Scientist: The target is a bacterial HEPN domain-containing protein: MKNRLDLVRGWLRKAESDRIALNASLDASCFHAQQAAEKYLKAFLTHAGQDFPPPHNLSKLVELAAGLDSTFRSLLSIVEPLTPYAVQLRYDHEFWPGREVAEEAKSLAEKVRDFILKKLPQEFFEKLP

The starting minibinder is: SLTLDERFKILQVLAERIHDLQDHGDLSDPGNRALLDALQKSFQRDAIAYIEARAEAMRRAAQ

In silico complex, binder last:
């Protein structure tokens, strides 16, 4: 039987997979940063027993979390710049993300990660990579 | 020209339409596939414009 602990661990594992993947290539890193942030937020909402029915985007997920813990409102400005990566972009010779764009996206996702991990009981991240 | 907030809101709407079509649309229908392609192209153009406009705004703020 799956329980809430297993579901939260599932979201965290998927988020960590995206976080690792964002280091693999510049062209995919921004998409994976957005995906990681989304899955960290879903991990928290699942832990809190809060439903997040579609359509959901990063801002809506943050607003749901802020309804439970108002300190989450500080994440709104952090997730907003990840909005252009909500759909995987196609990169080519006319547009390629620069290192600074990709590094900012990574930094924003890590800020979301760090915030979320402080809100979860320690047992949820004993076996994270 | 559009403000960063206006660009952000447009991107949110486009992404929601794209994800809704991907998650719930009948993609065996060629009309829905054409709509999805058009939405993805519009999102791509607007996302690039947002990234560039935001970078410019940040450079101006740093001066």
């Amino acid at each position: 039987m799956k329980n809430r602990l297993d579901l939260v661990r599932g979201w965290l594992r998927k988020a960590e997979s995206d976080r690792i993947a964002l280091n693999a290539s510049l062209d995919a890193s921004c998409f994976h940063a957005q995906q990681a942030a989304e899955k960290y937020l879903k991990a928290f909402l699942t832990h809190a027993g809060q439903d997040f029915p579609p359509p959901h985007n990063l801002s809506k997920l943050v607003e749901l979390a802020a309804g439970l813990d108002s300190t989450f409102r500080s994440l709104l400005s952090i997730v907003e710049p990840l909005t252009p990566y909500a759909v995987q972009l196609r990169y080519d010779h006319e547009f390629w993300p620069g290192r600074e764009v990709a590094e900012e996206a990574k930094s924003l996702a890590e800020k979301v990660r760090d915030f979320i991990l402080k809100k979860l009981p320690q047992e949820f991240f004993e076996k994270l990579p | 020209s559009l403000t960063l907030d206006e660009r952000f809101k447009i991107l949110q709407v486009l992404a929601e339409r794209i994800h809704d079509l991907q998650d719930h649309g009948d993609l065996s229908d060629p009309g829905n596939r054409a709509l999805l392609d058009a939405l993805q192209k519009s999102f791509q153009r607007d996302a690039i414009a947002y990234i560039e406009a935001r970078a410019e705004a940040m450079r101006r703020a740093a001066q």

All structures and binding outcomes here are computed, and would need confirming by experiment.

Should a binder with Q12L+R54E bind worse than the starting design?

Colleague: Yes, it is predicted to be far worse, with no reliable pose. The binder's Gln12 only grazes the target, but Arg54 rests on target Pro81 and forms a salt bridge with Glu104. Glutamate there may turn attraction into repulsion, though the two mutations aren't separated.

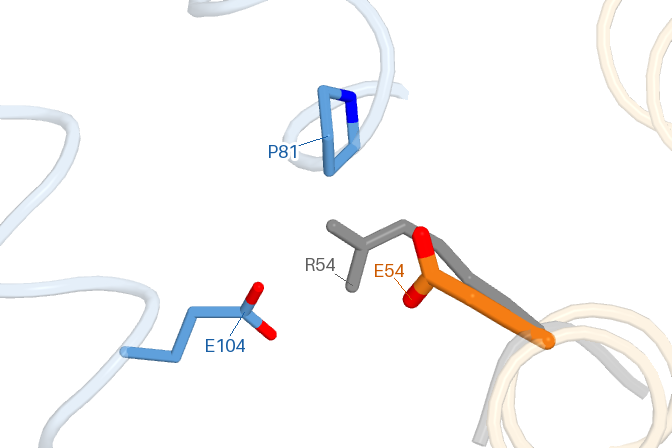
R54E, laid onto the earlier design's pose beside target Pro81 and Glu104, with the old side chain gray, the new one orange and target residues blue. These views use one predicted model apiece and draw its polar contacts as dashes; the text goes by what most predictions agree on, which may be fewer bonds.

Scientist: Is binding gained or reduced with I18R+F43L?

Colleague: Sharply reduced, in the prediction. The binder's Ile18 and Phe43 both lie against target Val87, and Phe43 also covers Pro84 and Leu89. The candidate has no dependable pose, perhaps because adding a charge and removing a ring spoils this hydrophobic cluster.

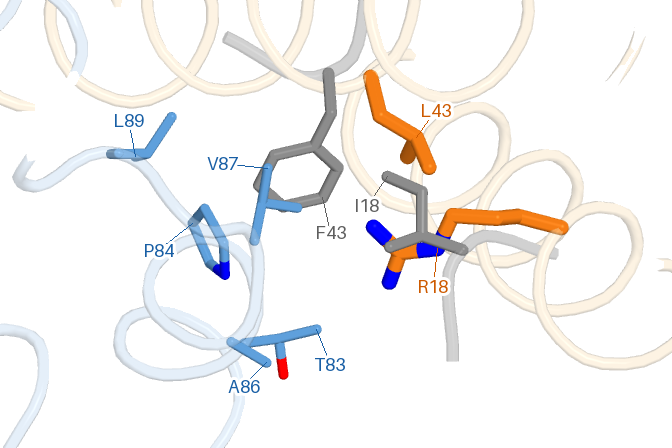
F43L and I18R near target Pro84, Val87 and Leu89.

Scientist: Say whether F43Q+Y50F raises binding.

Colleague: It doesn't; predicted binding falls steeply, and no convincing complex forms. Both original rings touch target Pro84. Polar glutamine probably suits that nonpolar patch poorly, although losing the tyrosine hydroxyl could also matter.

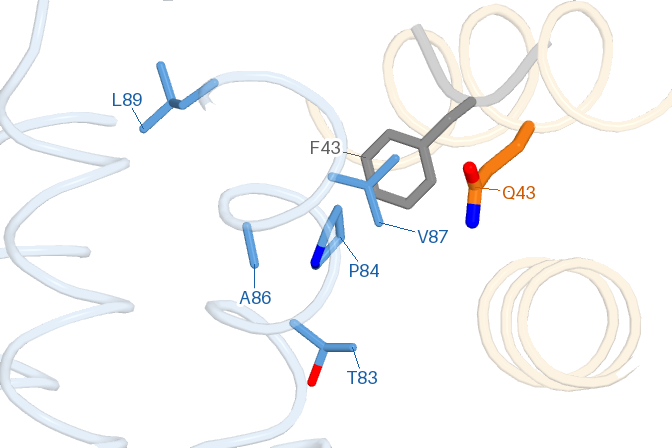
F43Q beside target Pro84, Val87 and Leu89.

Scientist: Should E16L+R54T bind worse than the current lead, which is still the starting design?

Colleague: Yes, far worse by prediction, with an uncertain pose. The binder's Glu16 touches target Pro55, hydrogen-bonds to Asn57 and pairs with Lys60. Leucine can make neither polar interaction, and threonine cannot replace the arginine's salt bridge to target Glu104.

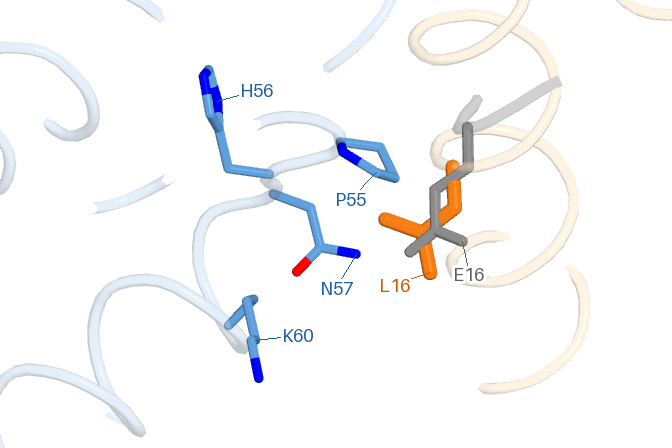
E16L beside target Pro55, Asn57 and Lys60.

Scientist: Does E16A+A47V gain or lose binding?

Colleague: It loses a great deal of predicted binding and has no clear pose. Alanine removes Glu16's polar group from the binder. The binder's Ala47 sits against target Pro84 and Leu89, where a branched valine may be crowded.

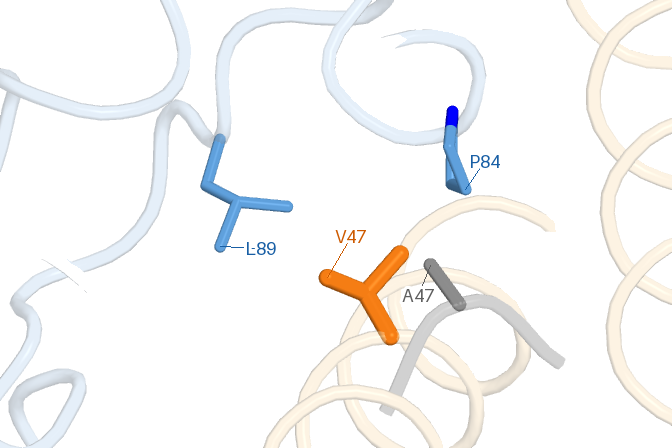
A47V beside target Pro84 and Leu89.

Scientist: Tell me whether Q12N+R54Y raises binding.

Colleague: It does in the prediction, and this candidate becomes the current lead. The binder's shorter Asn12 settles against target Asn57, which glutamine only brushes. Tyr54 gives up the salt bridge but lies against target Pro81 and Glu104, hydrogen-bonding to the latter. Elsewhere, the binder's Tyr50 gains contact with Pro81 and its Met58 with Glu104, while its His19 loses packing against target Ala86. Either mutation could supply the benefit.

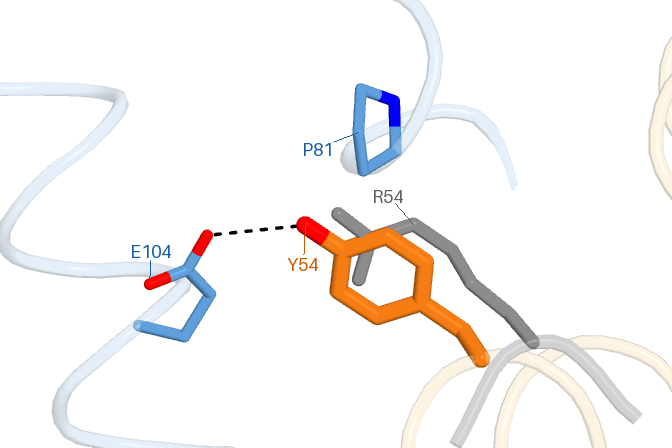
R54Y beside target Pro81 and Glu104.

Scientist: Should F8M+A47F bind worse than this new lead?

Colleague: Yes, it is expected to be much worse, with no trustworthy pose. The binder's Phe8 lies on target Glu80 and Thr83, and its Ala47 on Pro84 and Leu89. A ring in place of that small methyl may force the surfaces apart, with methionine's share unknown.

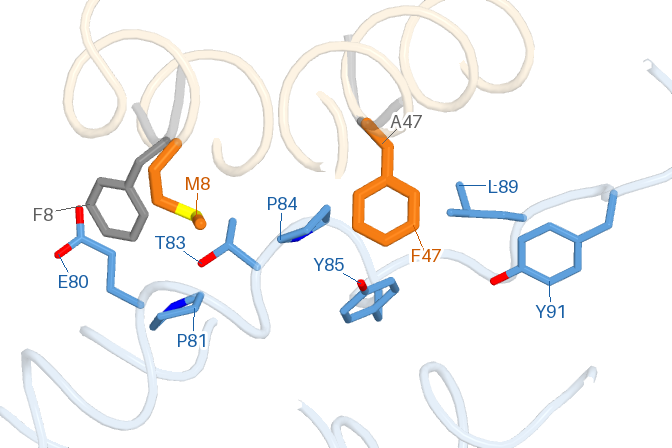
F8M and A47F, laid onto the earlier design's pose near target Glu80, Thr83, Pro84 and Leu89.

Scientist: Is binding gained or reduced with E16D+Y54R?

Colleague: Gained, as computed. The binder's Asp16 keeps the contact with target Pro55 and the hydrogen bond to Asn57, but drops the Lys60 salt bridge. Arg54 restores the bridge to target Glu104. The binder's His19 regains its packing against target Ala86, while its Gln44 and Met58 lose theirs against Arg90 and Glu104. These trades don't clearly explain the gain. The current lead is now the start plus Q12N+E16D.

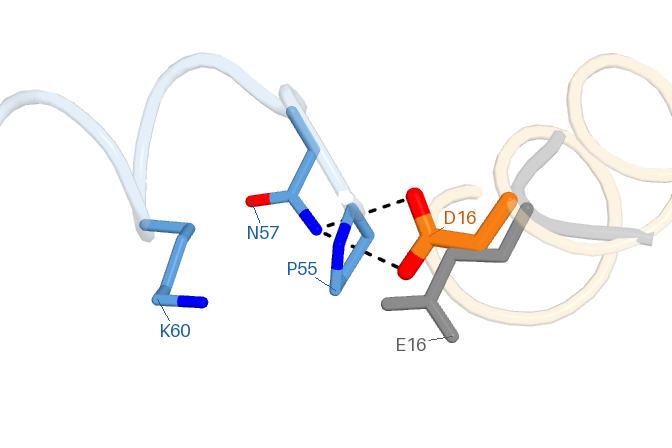
E16D beside target Pro55, Asn57 and Lys60.

Scientist: Say whether H19I+F43Y improves binding.

Colleague: It doesn't; modelled binding drops sharply. The binder's His19 hydrogen-bonds to the backbone of target Ala86 and nestles against Ala86 and Val87, which isoleucine hardly reaches. Tyr43 keeps the phenylalanine's contacts and adds hydrogen bonds to the target backbone at Thr83, Pro84 and Ala86. Losing the histidine may outweigh those bonds, or burying the hydroxyl may itself be costly.

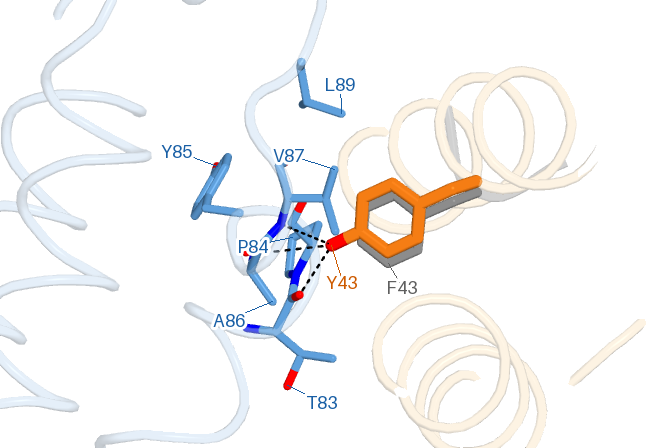
F43Y among target Thr83, Pro84, Ala86, Val87 and Leu89.

Scientist: Would Q44K+I48M bind worse than the current lead?

Colleague: Yes, it is predicted to be worse. The binder's Lys44 gains a salt bridge to target Asp92 but loses glutamine's hydrogen bond to the Arg90 backbone. Met48 touches target Glu94, whereas isoleucine lies on Phe95. The new charge pair may not repay those losses, though contacts also shift along the binder's first helix.

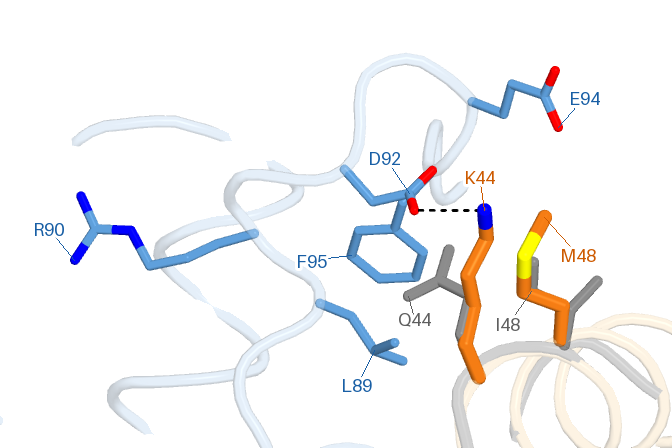
Q44K and I48M near target Arg90, Asp92, Glu94 and Phe95.

Scientist: Does binding rise or fall with D16E+Q44K?

Colleague: It falls a long way in the prediction. The binder's Glu16 recovers the bridge to target Lys60, and Lys44 pairs with target Asp92 and Glu94. However, the Arg90 backbone bond goes again, as does packing by the binder's His19 on Ala86 and its Ala47 on Leu89. Extra salt bridges seem a poor substitute for close fit here.

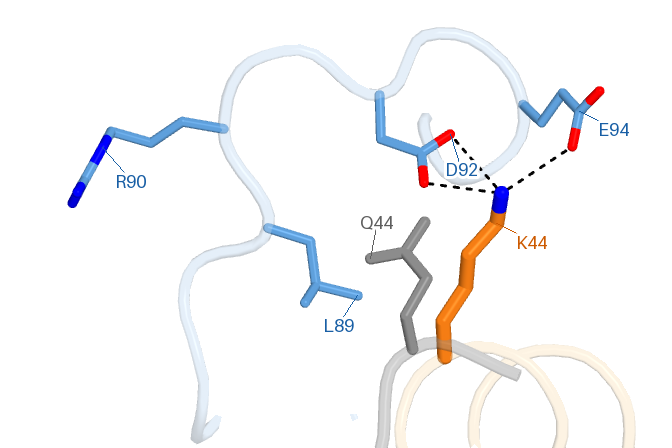
Q44K beside target Leu89, Arg90, Asp92 and Glu94.

Scientist: Does F43S+Y50L raise binding?

Colleague: No, it greatly lowers expected binding and leaves the pose unresolved. The binder's Phe43 covers target Pro84, Val87 and Leu89, and its Tyr50 covers Pro81 and Pro84. Aromatic rings fit well against prolines, so removing both probably strips away important packing.

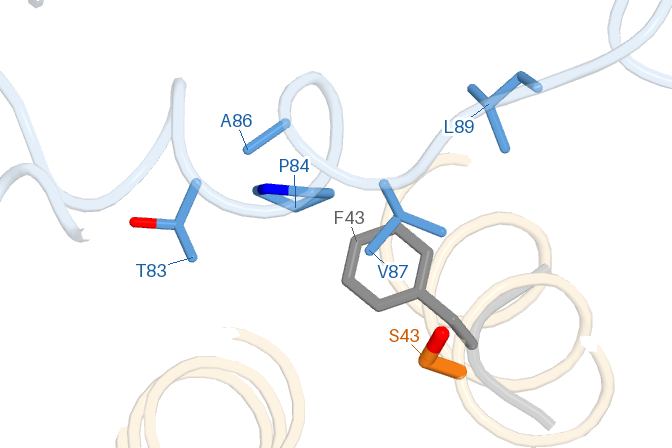
F43S beside target Pro84, Val87 and Leu89.

Scientist: Should we expect D16L+R54V to bind worse than the current lead?

Colleague: Yes, far worse as modelled, without a credible pose. Neither nonpolar replacement can maintain the aspartate's hydrogen bond to target Asn57 or the arginine's bridge to target Glu104, so both binder helices plausibly lose an anchor.

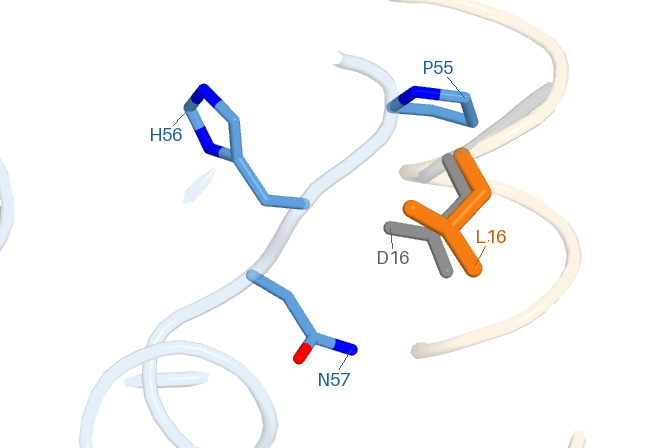
D16L beside target Pro55, His56 and Asn57.

Scientist: Is binding gained or reduced with I51W+M58Y?

Colleague: Heavily reduced, by prediction, and the binder cannot be placed reliably. Its Ile51 fits among target Pro84, Tyr85 and Val101, while its Met58 only skims Glu104. Tryptophan may be too bulky for that space, though the tyrosine could contribute.

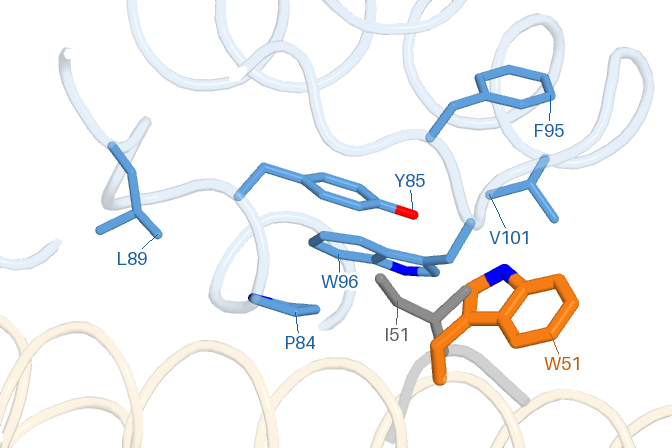
I51W among target Pro84, Tyr85, Phe95 and Val101.

Scientist: Say whether D16V+E52Q raises binding.

Colleague: It doesn't; computed binding is much lower. The binder's Val16 still touches target Pro55 but cannot hydrogen-bond to Asn57. Gln52 loses only a faint contact with target Phe95, and the binder's Phe8 leaves target Ser59. The missing hydrogen bond is a plausible cause, but isn't isolated.

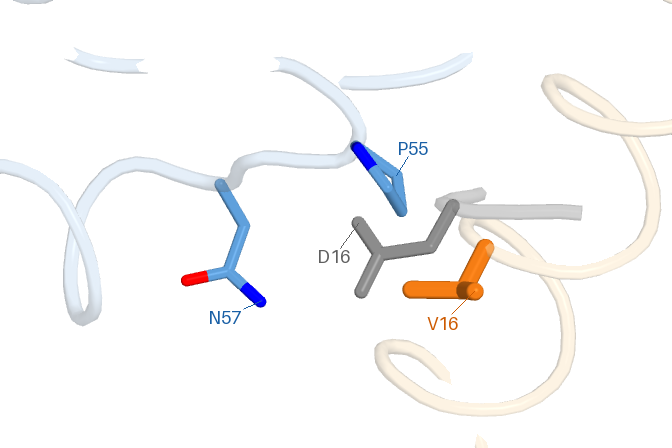
D16V beside target Pro55 and Asn57.

Scientist: Should F8V+S42A bind worse than the current lead?

Colleague: No, it is predicted to bind better, and both mutations carry forward. The binder's smaller Val8 keeps contact with target Glu80 and Thr83 while releasing Ser59, which now hydrogen-bonds to the binder's Asn12. Its Gln44 also regains packing against target Arg90. Binder position 42 has no lasting target contact before or after, though alanine generally favors a helix. Closer seating, a steadier helix or both could account for the gain.

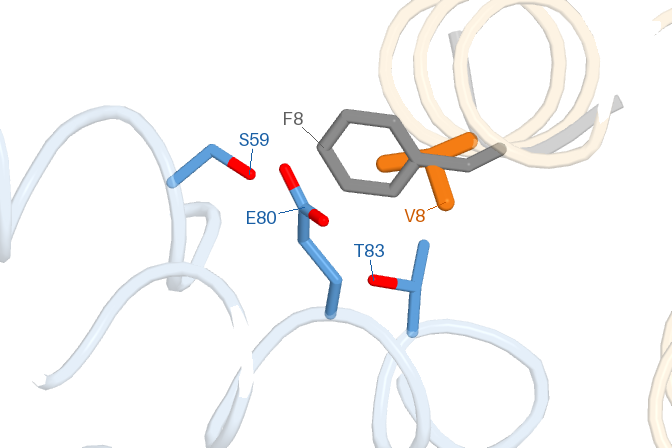
F8V beside target Ser59, Glu80 and Thr83.

Scientist: Does H19D+Y50F gain or lose binding?

Colleague: It loses heavily in the prediction. The binder's Asp19 touches target His56, abandoning histidine's backbone bond to Ala86 and its packing on Ala86 and Val87. The binder's Asp16 also leaves target Pro55. Phe50 keeps both proline contacts, which points toward position 19 without proving it.

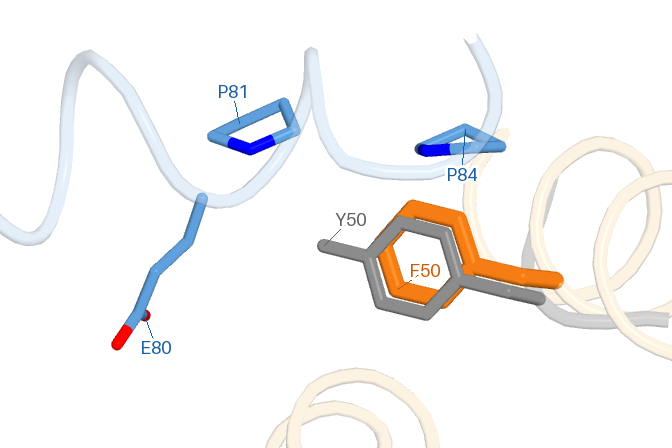
Y50F beside target Glu80, Pro81 and Pro84.

Scientist: Tell me whether A47M+Y50W strengthens binding.

Colleague: It doesn't; predicted binding is far weaker. The binder's Met47 extends beyond target Pro84 to Tyr85 and Leu89, while its Trp50 keeps Pro81 but exchanges Pro84 for Tyr85. Other contacts appear too, yet the binder's Val8 and Leu11 lose target Thr83, and its Asn12 loses packing on Asn57. The added bulk may shift the binder out of its seat.

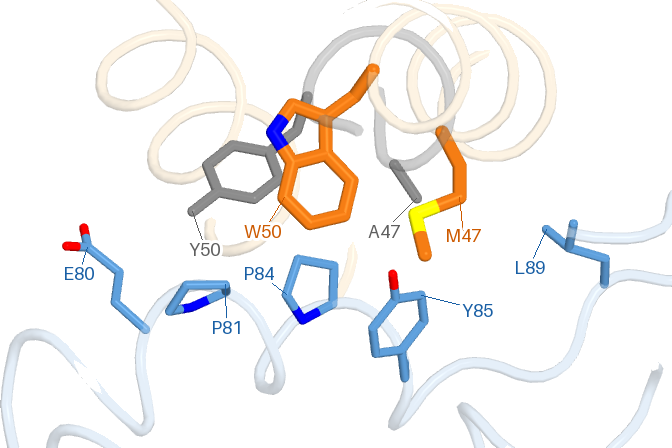
Y50W and A47M near target Pro81, Pro84, Tyr85 and Leu89.

Scientist: Would D5K+R54F bind worse than the current lead?

Colleague: No, it is predicted to bind about the same, so the lead stays. The binder's Asp5 sits near the like-charged target Glu80, and lysine turns that into a salt bridge. Phe54 lies against target Pro81 and Glu104 but forfeits arginine's bridge. The effects may cancel, or both may be small.

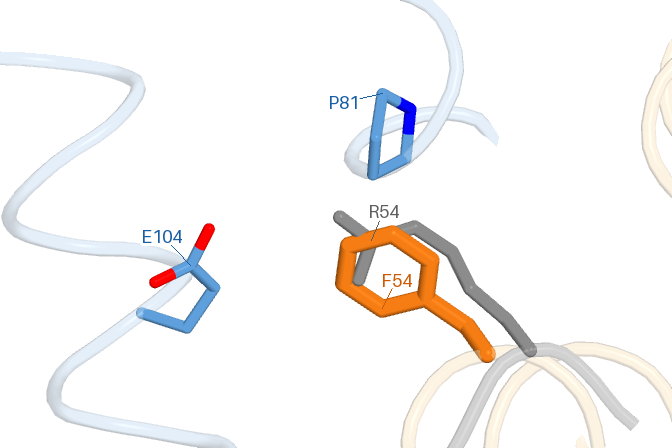
R54F beside target Pro81 and Glu104.

Scientist: Which design comes out best overall?

Colleague: The start plus F8V+Q12N+E16D+S42A, which has a confidently modelled interface and is predicted to bind far better than the starting design: SLTLDERVKILNVLADRIHDLQDHGDLSDPGNRALLDALQKAFQRDAIAYIEARAEAMRRAAQ

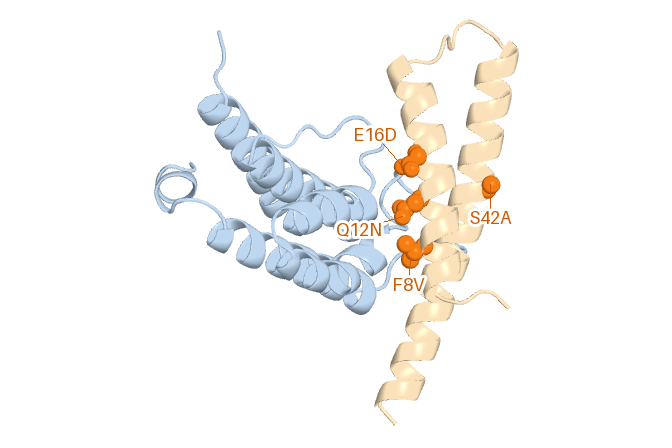
The whole final complex, with the target pale blue, the binder pale orange and side chains that differ from the start as orange spheres.

Scientist: What does this target want from a binder?

Colleague: The predictions favor close hydrophobic cover over target Pro81, Pro84, Val87 and Leu89. The binder supplies it with rings at Phe43 and Tyr50, aliphatic side chains at Leu11, Ile18 and Ile51, and a small Ala47. Its Ile48 adds contact with target Phe95.

Around that core, they favor well-placed hydrogen bonds: from the binder's His19 and Gln44 to the target backbone at Ala86 and Arg90, and from its short Asn12 and Asp16 to target Ser59 and Asn57. Binder position 54 seems to need a side chain that reaches both Pro81 and Glu104, as arginine, tyrosine and phenylalanine do. Valine at binder position 8 and alanine at 42 are favored together.

Since mutations come in pairs, single-position rules remain inferences. Still, the predictions argue against enlarging binder positions 47 or 51, removing the ring at 43, making 16 nonpolar, putting a short or acidic residue at 54, or giving up the backbone hydrogen bonds at 19 and 44, even for new salt bridges.